A binder for this site has to cover a largely helical surface where aromatic and aliphatic side chains lie among polar and charged ones. Burying the oily groups is favorable, but any polar group buried with them needs a partner to replace the water it loses. The target is an ISXO2-like transposase domain-containing protein from the Patescibacteria group, possibly a single domain of it, and the binder is a 77-residue minibinder. Every complex described here is a model, and every binding outcome is a prediction drawn from such models.

Target: MSLRTFWALLWCWTQKIPVLQTNQLCHVSEKTVYYWFRQFCLHLPDLEPILQGKVQMDEAYFRSLSLIMAKQVGSKKLAHQMIFKNSVDKQEAANFLFQYIQPKSVLQTDGAGIYQGINQWWQVRPKKDIHKRWEFELTSEIEGMFGNLRTFIRRMYHHATPEYLPEYVSEFCLRFSSPEIFVSPNNYLEKTLRPVPTC

Starting binder: NLSSQFRAMFEFLRSLFSQLRSLPFMRGLSEDSPRYRRLVDEFFFFPFDYFGDKSDVPDPEEQAEFFRRFLERIRRQ

Modelled complex:
Amino acid sequence: MSLRTFWALLWCWTQKIPVLQTNQLCHVSEKTVYYWFRQFCLHLPDLEPILQGKVQMDEAYFRSLSLIMAKQVGSKKLAHQMIFKNSVDKQEAANFLFQYIQPKSVLQTDGAGIYQGINQWWQVRPKKDIHKRWEFELTSEIEGMFGNLRTFIRRMYHHATPEYLPEYVSEFCLRFSSPEIFVSPNNYLEKTLRPVPTC
Amino acid sequence: NLSSQFRAMFEFLRSLFSQLRSLPFMRGLSEDSPRYRRLVDEFFFFPFDYFGDKSDVPDPEEQAEFFRRFLERIRRQ
Repeated sequence: MSLRTFWALLWCWTQKIPVLQTNQLCHVSEKTVYYWFRQFCLHLPDLEPILQGKVQMDEAYFRSLSLIMAKQVGSKKLAHQMIFKNSVDKQEAANFLFQYIQPKSVLQTDGAGIYQGINQWWQVRPKKDIHKRWEFELTSEIEGMFGNLRTFIRRMYHHATPEYLPEYVSEFCLRFSSPEIFVSPNNYLEKTLRPVPTC
Repeated sequence: NLSSQFRAMFEFLRSLFSQLRSLPFMRGLSEDSPRYRRLVDEFFFFPFDYFGDKSDVPDPEEQAEFFRRFLERIRRQ
């Protein structure tokens, strides 16, 4: 594959050109496009945000996987965790909170049962309190994020296997939190080609 | 195969970018400075202009010649 074709593939990917259009534009097979788009995802930096203040979170379920997602209200800070089963238990929910959410934050969530016993660290606001105007708006934001995620995967990749789903979720979250990486191939290359620590 | 092509491409670009960043005149530049950004932008476009139609990643000798030509171009500025 030529360097010109590599650049064209990267440009299409940064601009969210779907795989099935990219293969026609770049004159390569669908398989080649899927492979290179996955490689571009795998070289993205890991974000480890710490969310605070008012945080909206919820869970989404895919056939064999679960996804915990949290968004800080009023910012582009977004945290996520894949769970490699179709349910989320209390320990997995707690581990996510300890890793990504600052203590004393106010959590708006729809999954009240798995968040029992954590009120000593976070203020949990179950869905049943959603009738309050501000809590309704917070819940609507995270539901919108899950809808946007499903649309993104369907448009860009058509579908996701359990192997690829975590990578597509990470890409979606990073496109939301750090859109500057995706402005051009130059921005992506500058952020991804820095020397990687050995070990 | 696709795995070897991808690895070769990324290692090629990573090696060239590492060499660029190690140059004395790059070490003192802020990443936000106009000169730094211009040099990096020119660097990322130059291999695509120079090797654009080559079907494989350049071998080490071709890469060394490319880098010498890039440095010569930069010195004229």

Each step mutates the best design so far, called the parent.

Step 1. What happens when R14K and R21Q, both in the binder's first helix, are made together?

Result: Binding is expected to be about the same, and the parent stays. Lys14 keeps a positive charge and Gln21 gives one up, but neither design settles into a reliable placement on the target, so there are no contacts to compare.

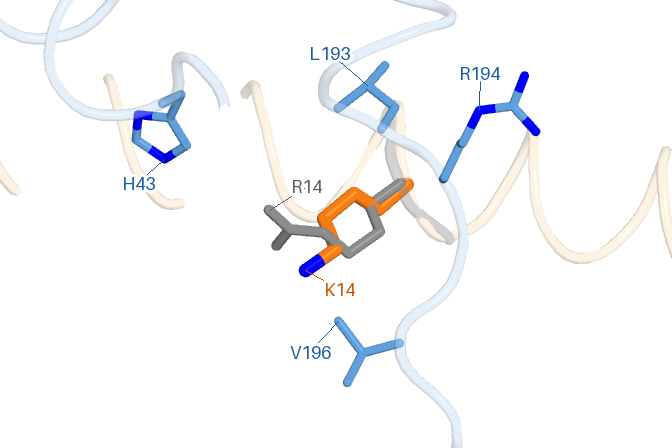
R14K with target His43, Leu193, Arg194 and Val196; close-ups show the old side chain in gray, the new one in orange and target residues in blue. Dashes in these pictures mark polar contacts in a single prediction; some don't hold up in repeat predictions, and the text doesn't count them.

Step 2. How does L2D, near the start of that helix, affect the design?

Result: It is expected to make little difference and is dropped. With either an oily leucine or a charged aspartate here, the binder's placement remains uncertain.

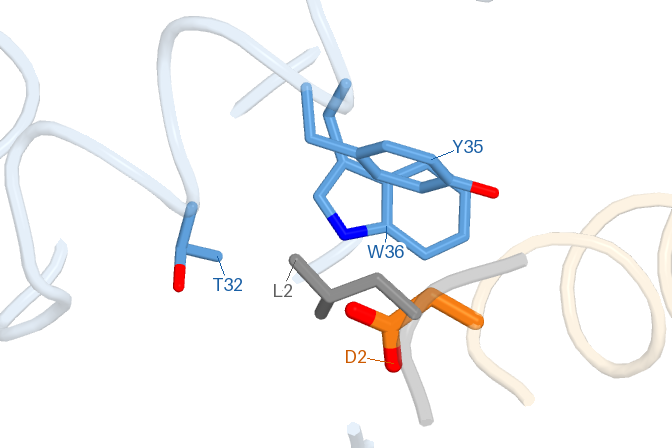
L2D with target Thr32, Tyr35 and Trp36.

Step 3. What follows from F17H in the first helix and K54D in a loop?

Result: The pair is expected to hurt and is discarded. One mutation makes a ring more polar and the other reverses a charge. Without a dependable model of either complex, contacts cannot explain the loss.

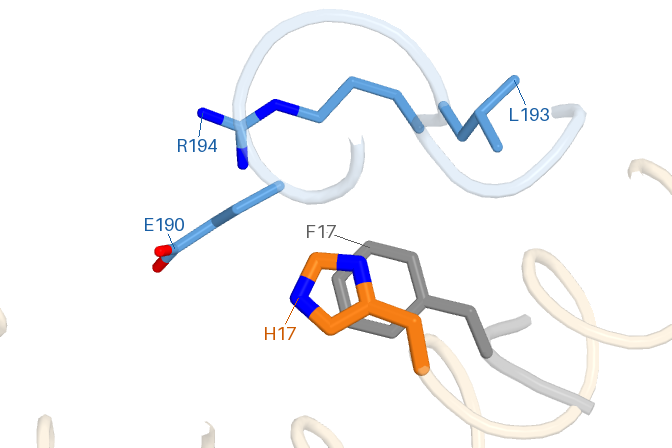
F17H with target Glu190, Leu193 and Arg194.

Step 4. What does F10W do in the first helix?

Result: This design is expected to be a much stronger binder and becomes the parent. Where there was no reliable placement, binder Trp10 now rests against target His43, Tyr188, Leu189, Thr192 and Leu193. The indole is broader than a phenyl ring and probably fills this mostly nonpolar patch well enough to anchor the helix.

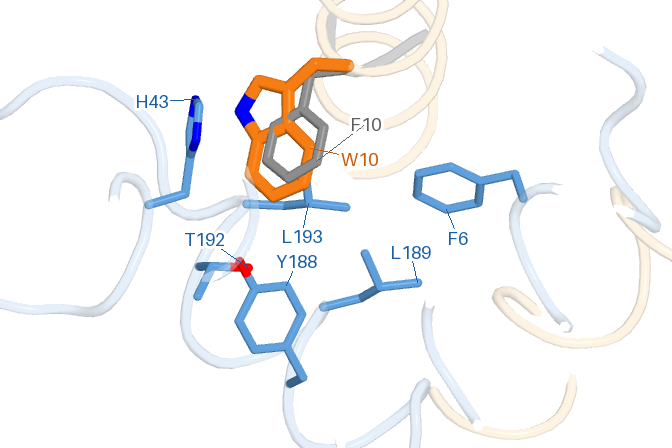
F10W with target Phe6, His43, Tyr188, Leu189, Thr192 and Leu193.

Step 5. How does the parent respond to R14H with the loop mutation K54I?

Result: A much weaker binder is expected, so neither mutation is kept. Binder Arg14 only grazes target Thr192, Leu193, Arg194 and Val196, whereas His14 hydrogen-bonds to the Leu193 backbone and packs against Leu193 and Pro197. Binder Ile54, like the lysine, only brushes the start of the target chain. Meanwhile, binder Val40 and Phe44 lose their packing on target Glu190. That loss may outweigh the new hydrogen bond, but it cannot be assigned to either mutation.

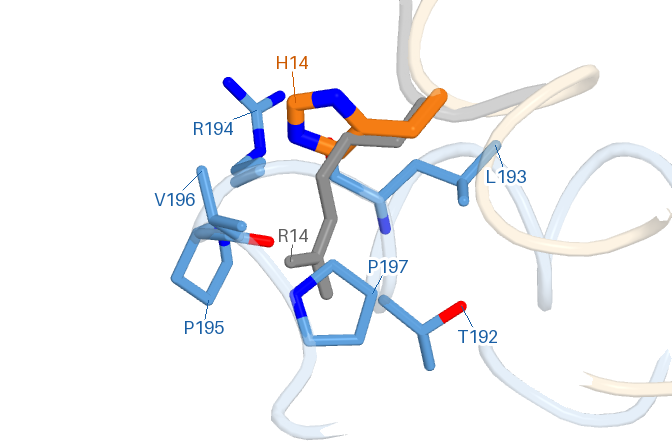
R14H with target Thr192, Leu193, Arg194, Pro195, Val196 and Pro197.

Step 6. What comes of pairing R14M with F51V in the third helix?

Result: These mutations are expected to hurt badly, and the parent stands. Binder Met14 packs against target Leu193, and Val51 still meets target Leu3, as Phe51 does. However, the backbone hydrogen bond between binder Gly52 and target Arg4 disappears. A small, branched valine may support the neighboring loop poorly, though the pair does not isolate that effect.

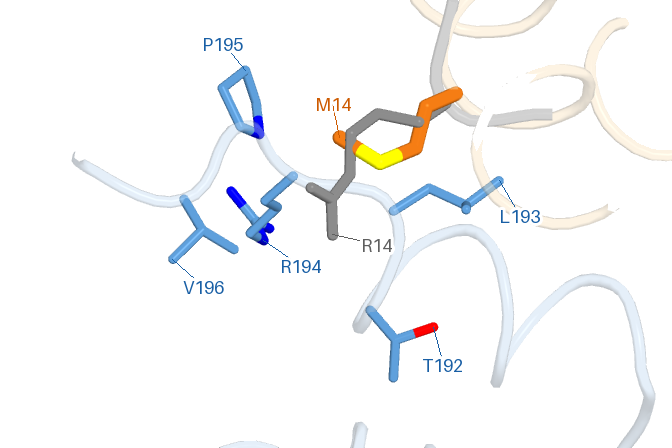
R14M with target Thr192, Leu193, Arg194, Pro195 and Val196.

Step 7. How do Q5M in the first helix and P47W in the third fare?

Result: No real change in binding is expected, and both are set aside. Binder Met5 trades the glutamine's hydrogen bond to the target Met1 backbone for packing on that residue. Binder Trp47 lies against target Leu3 and Trp7, where proline only skims Leu3. Binder Lys54 gains a backbone hydrogen bond to target Leu3, binder Ser55 loses one to target Met1, and binder Glu31 nears the like-charged target Glu190. The gains and losses may cancel.

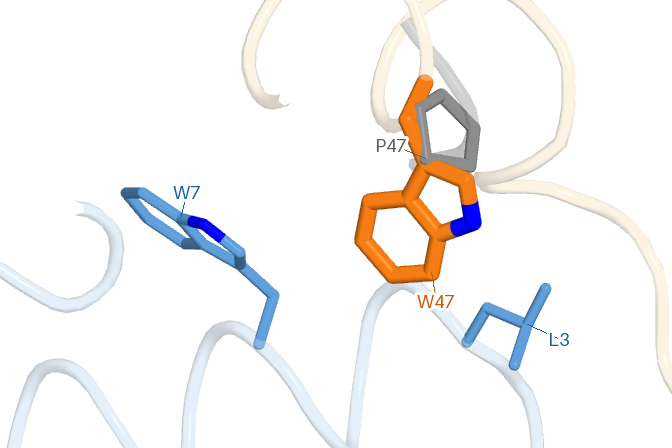
P47W with target Leu3 and Trp7.

Step 8. What is the effect of Q5E and P47L at the same positions?

Result: The combination is expected to help greatly and gives the new parent. Binder Glu5 retains the hydrogen bond to the target Met1 backbone and adds packing on Met1 and Trp36, while binder Leu47 makes no lasting target contact. Binder Tyr36 now hydrogen-bonds to target Glu190 and packs against it. On the other side of the ledger, binder Glu31 approaches that same acid, Phe44 leaves it, and Ser55 loses its backbone bond to target Met1.

Glutamate may suit position 5 because it combines hydrogen bonding with packing, and leucine may steady the third helix. Step 7 also removes the proline, so removal alone seems insufficient, and neither mutation can take sole credit.

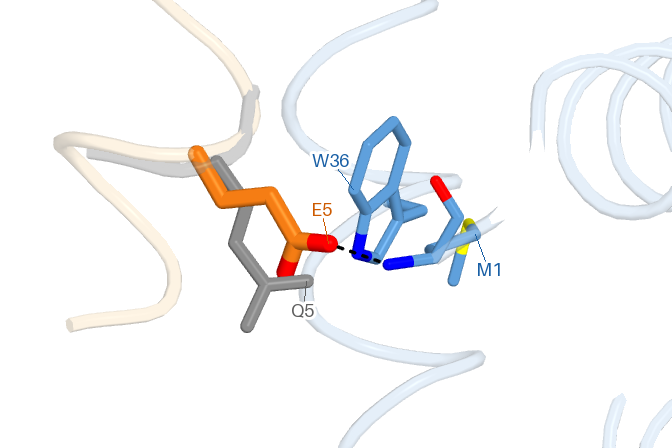
Q5E with target Met1 and Trp36.

Step 9. What does adding a hydroxyl through F45Y do in the third helix?

Result: Predicted binding holds level, and the parent is retained. The binder's ring shifts from target Trp7 to the polar Asn186, and binder Glu31 no longer sits close to target Glu190. Either resting place appears acceptable for the ring.

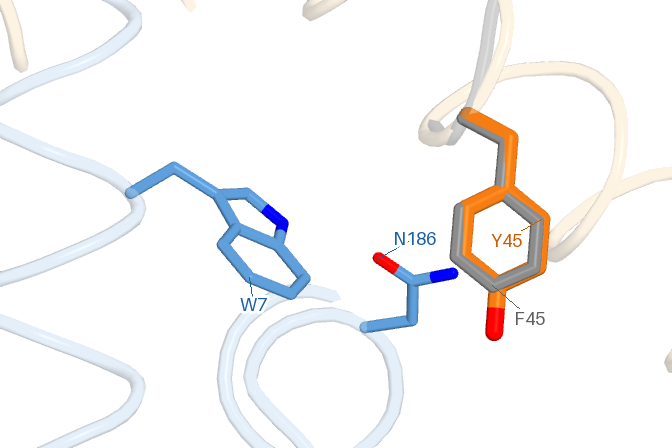
F45Y with target Trp7 and Asn186.

Step 10. How does the binder fare with S3A in the first helix and S55N in the loop?

Result: It is expected to bind about as well as the parent, which stays. Binder Ser3 has a backbone hydrogen bond to target Tyr35, which Ala3 merely brushes. Binder Asn55 packs on target Ser2 and hydrogen-bonds to its backbone, replacing serine's faint contact with Met1 and Ser2. One bond may compensate for the other.

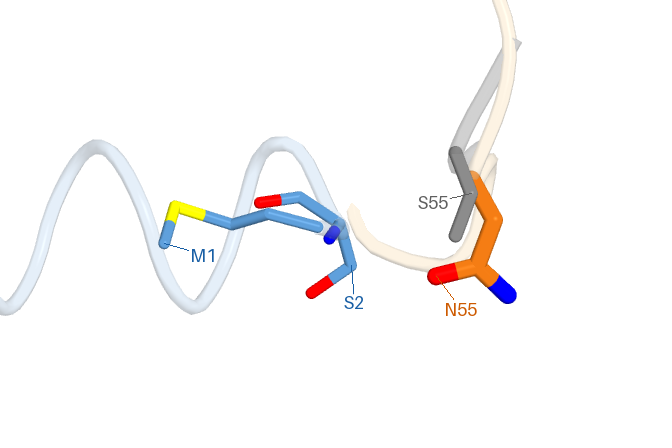
S55N with target Met1 and Ser2.

Step 11. What happens with F51L alone?

Result: The mutation is expected neither to help nor to hurt, and is not kept. Binder Leu51 has only slight contact with target Leu3, and binder Lys54 loses its backbone bond there. In exchange, binder Leu47 packs on Leu3 and binder Leu2 on target Lys31. A ring seems dispensable at position 51, perhaps because a neighbor can cover the same surface.

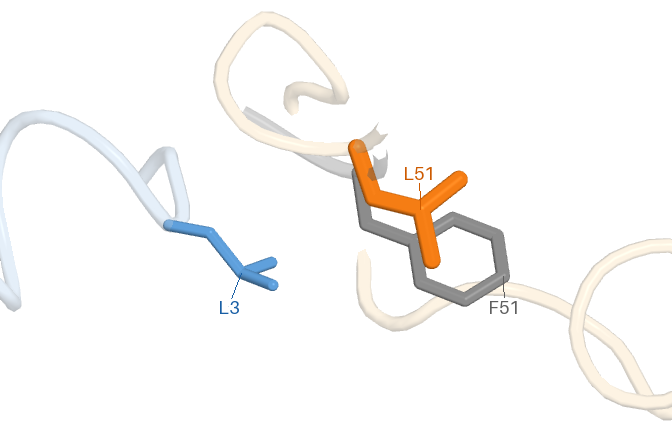
F51L with target Leu3.

Step 12. What do the loop mutations G52A and S55T change?

Result: Binding is expected to stay much as it is, so the parent continues. Binder Ala52 preserves the backbone hydrogen bond to target Arg4 and adds packing, while Thr55 sits more snugly on target Met1 and Ser2. Binder Phe44 regains target Glu190, but binder Asp41 loses its hydrogen bond to target Asn186, and binder Phe45 leaves target Trp7. The added methyl groups fit without an evident net benefit.

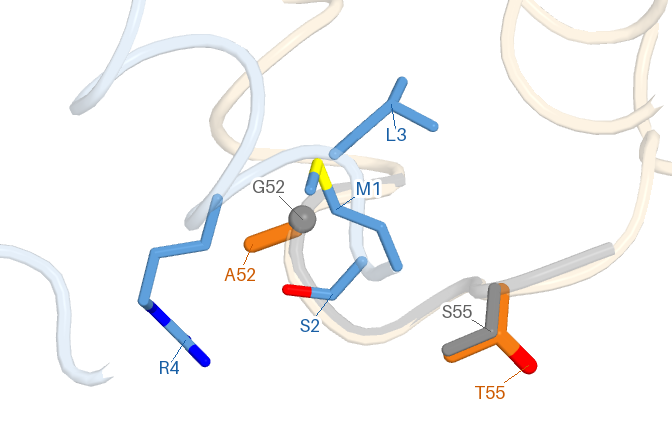
G52A and S55T with target Met1, Ser2, Leu3 and Arg4.

Step 13. How does R14L behave by itself?

Result: An equivalent binder is expected, and the arginine stays. In this parent, binder Arg14 lightly touches target His43 and Leu193. Leu14 packs on target Leu193 and Arg194, while binder Phe45 loses target Trp7. The charge at position 14 therefore seems unnecessary, which cautions against blaming its removal alone for steps 5 and 6.

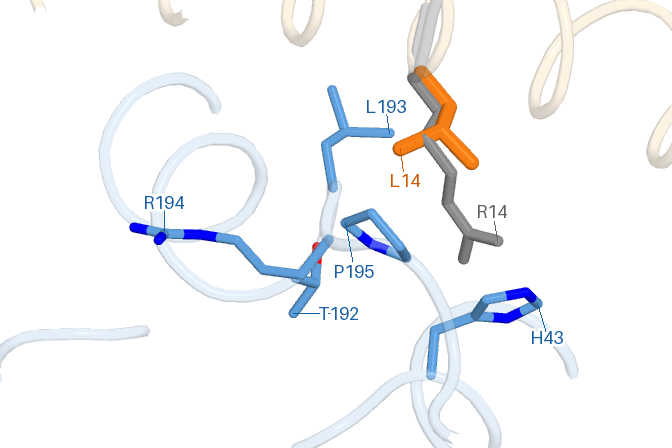
R14L with target His43, Thr192, Leu193, Arg194 and Pro195.

Step 14. What follows when F45L replaces a ring with an aliphatic side chain?

Result: The expected effect is negligible, and the mutation is dropped. Binder Leu45 gives up target Trp7 and just reaches Asn186, and binder Ser3 loses its bond to target Tyr35. Together with step 9, this suggests that position 45 contributes little through Trp7.

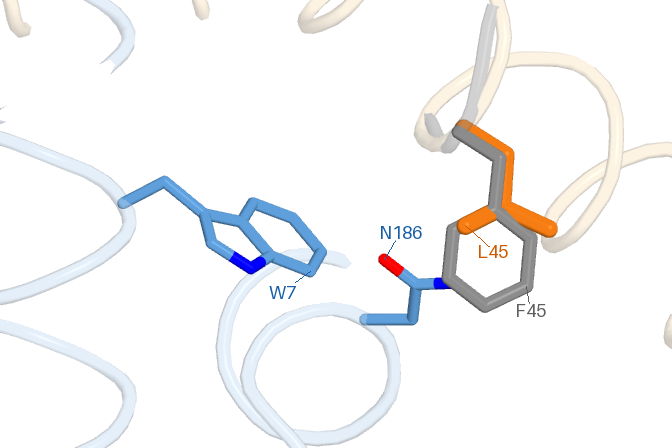
F45L with target Trp7 and Asn186.

Step 15. What does lengthening a loop side chain with D53E do?

Result: Binding is expected to match the parent's, and no change is adopted. Both acids form a salt bridge with target Arg4, whose flexible side chain can probably accommodate either length. Binder Glu31 again loses its proximity to target Glu190, without a visible benefit.

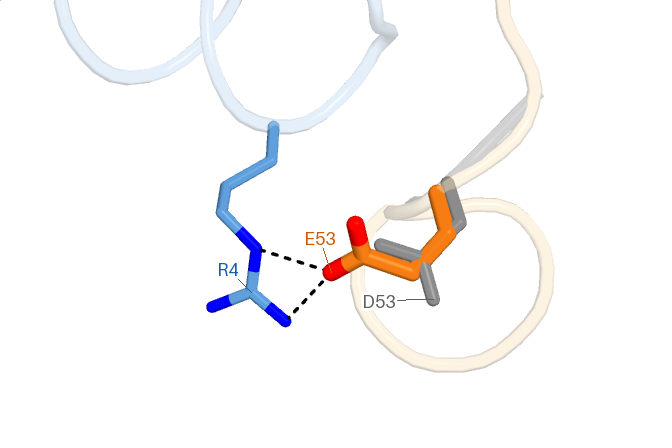
D53E with target Arg4.

Step 16. How does F48I affect the third helix's fit?

Result: Here too, binding is expected to be comparable, and the parent remains. Binder Phe48 spans target Leu3, Phe6, Trp7 and Leu189, whereas Ile48 reaches only Leu3 and Trp7. Neighbors may make up the difference: binder Phe44 packs on Trp7, Leu47 packs on Leu3, and Gly52 forms a backbone bond with Leu3. Binder Phe45 loses Trp7, Ser3 loses its bond to target Tyr35, and Glu31 parts from target Glu190.

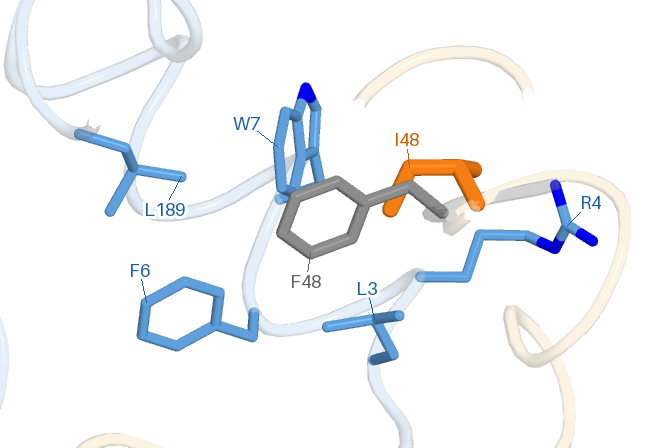
F48I with target Leu3, Arg4, Phe6, Trp7 and Leu189.

The best design overall comes from step 8 and carries Q5E, F10W and P47L. It is expected to be a far stronger binder than the starting design, and its interface is modeled with confidence.

Final binder: NLSSEFRAMWEFLRSLFSQLRSLPFMRGLSEDSPRYRRLVDEFFFFLFDYFGDKSDVPDPEEQAEFFRRFLERIRRQ

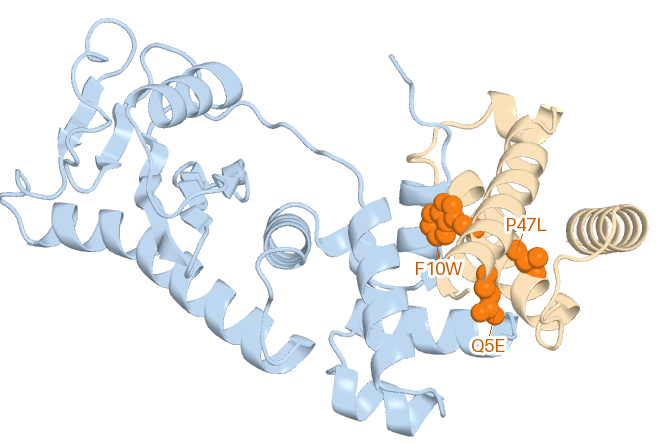
The final complex, with the target in pale blue, the binder in pale orange and side chains that differ from the start as orange spheres.

The predictions favor, most clearly, a tryptophan at binder position 10, set among target Phe6, His43, Tyr188, Leu189, Thr192 and Leu193. They also favor Glu5, beside target Met1 and Trp36, together with Leu47. Hydrophobic binder residues supply the surrounding interface: Phe6, Met9, Leu13 and Phe17 in the first helix, and Phe44, Phe48 and Phe51 in the third, cover a surface that includes target Leu3, Trp7, Trp36, Phe40, Leu189 and Leu193.

The modeled polar contacts pair binder Tyr36 with target Glu190, binder Asp41 with target Asn186, and binder Glu31 with target Arg194. Either acid at binder position 53 suits target Arg4, alongside backbone bonds from binder positions 52 and 54. Leucine is tolerated at positions 14, 45 and 51, and isoleucine at 48, but extra contact at the margins brings no predicted gain by itself. The combinations to avoid, as predicted, are F17H with K54D and especially R14H with K54I and R14M with F51V.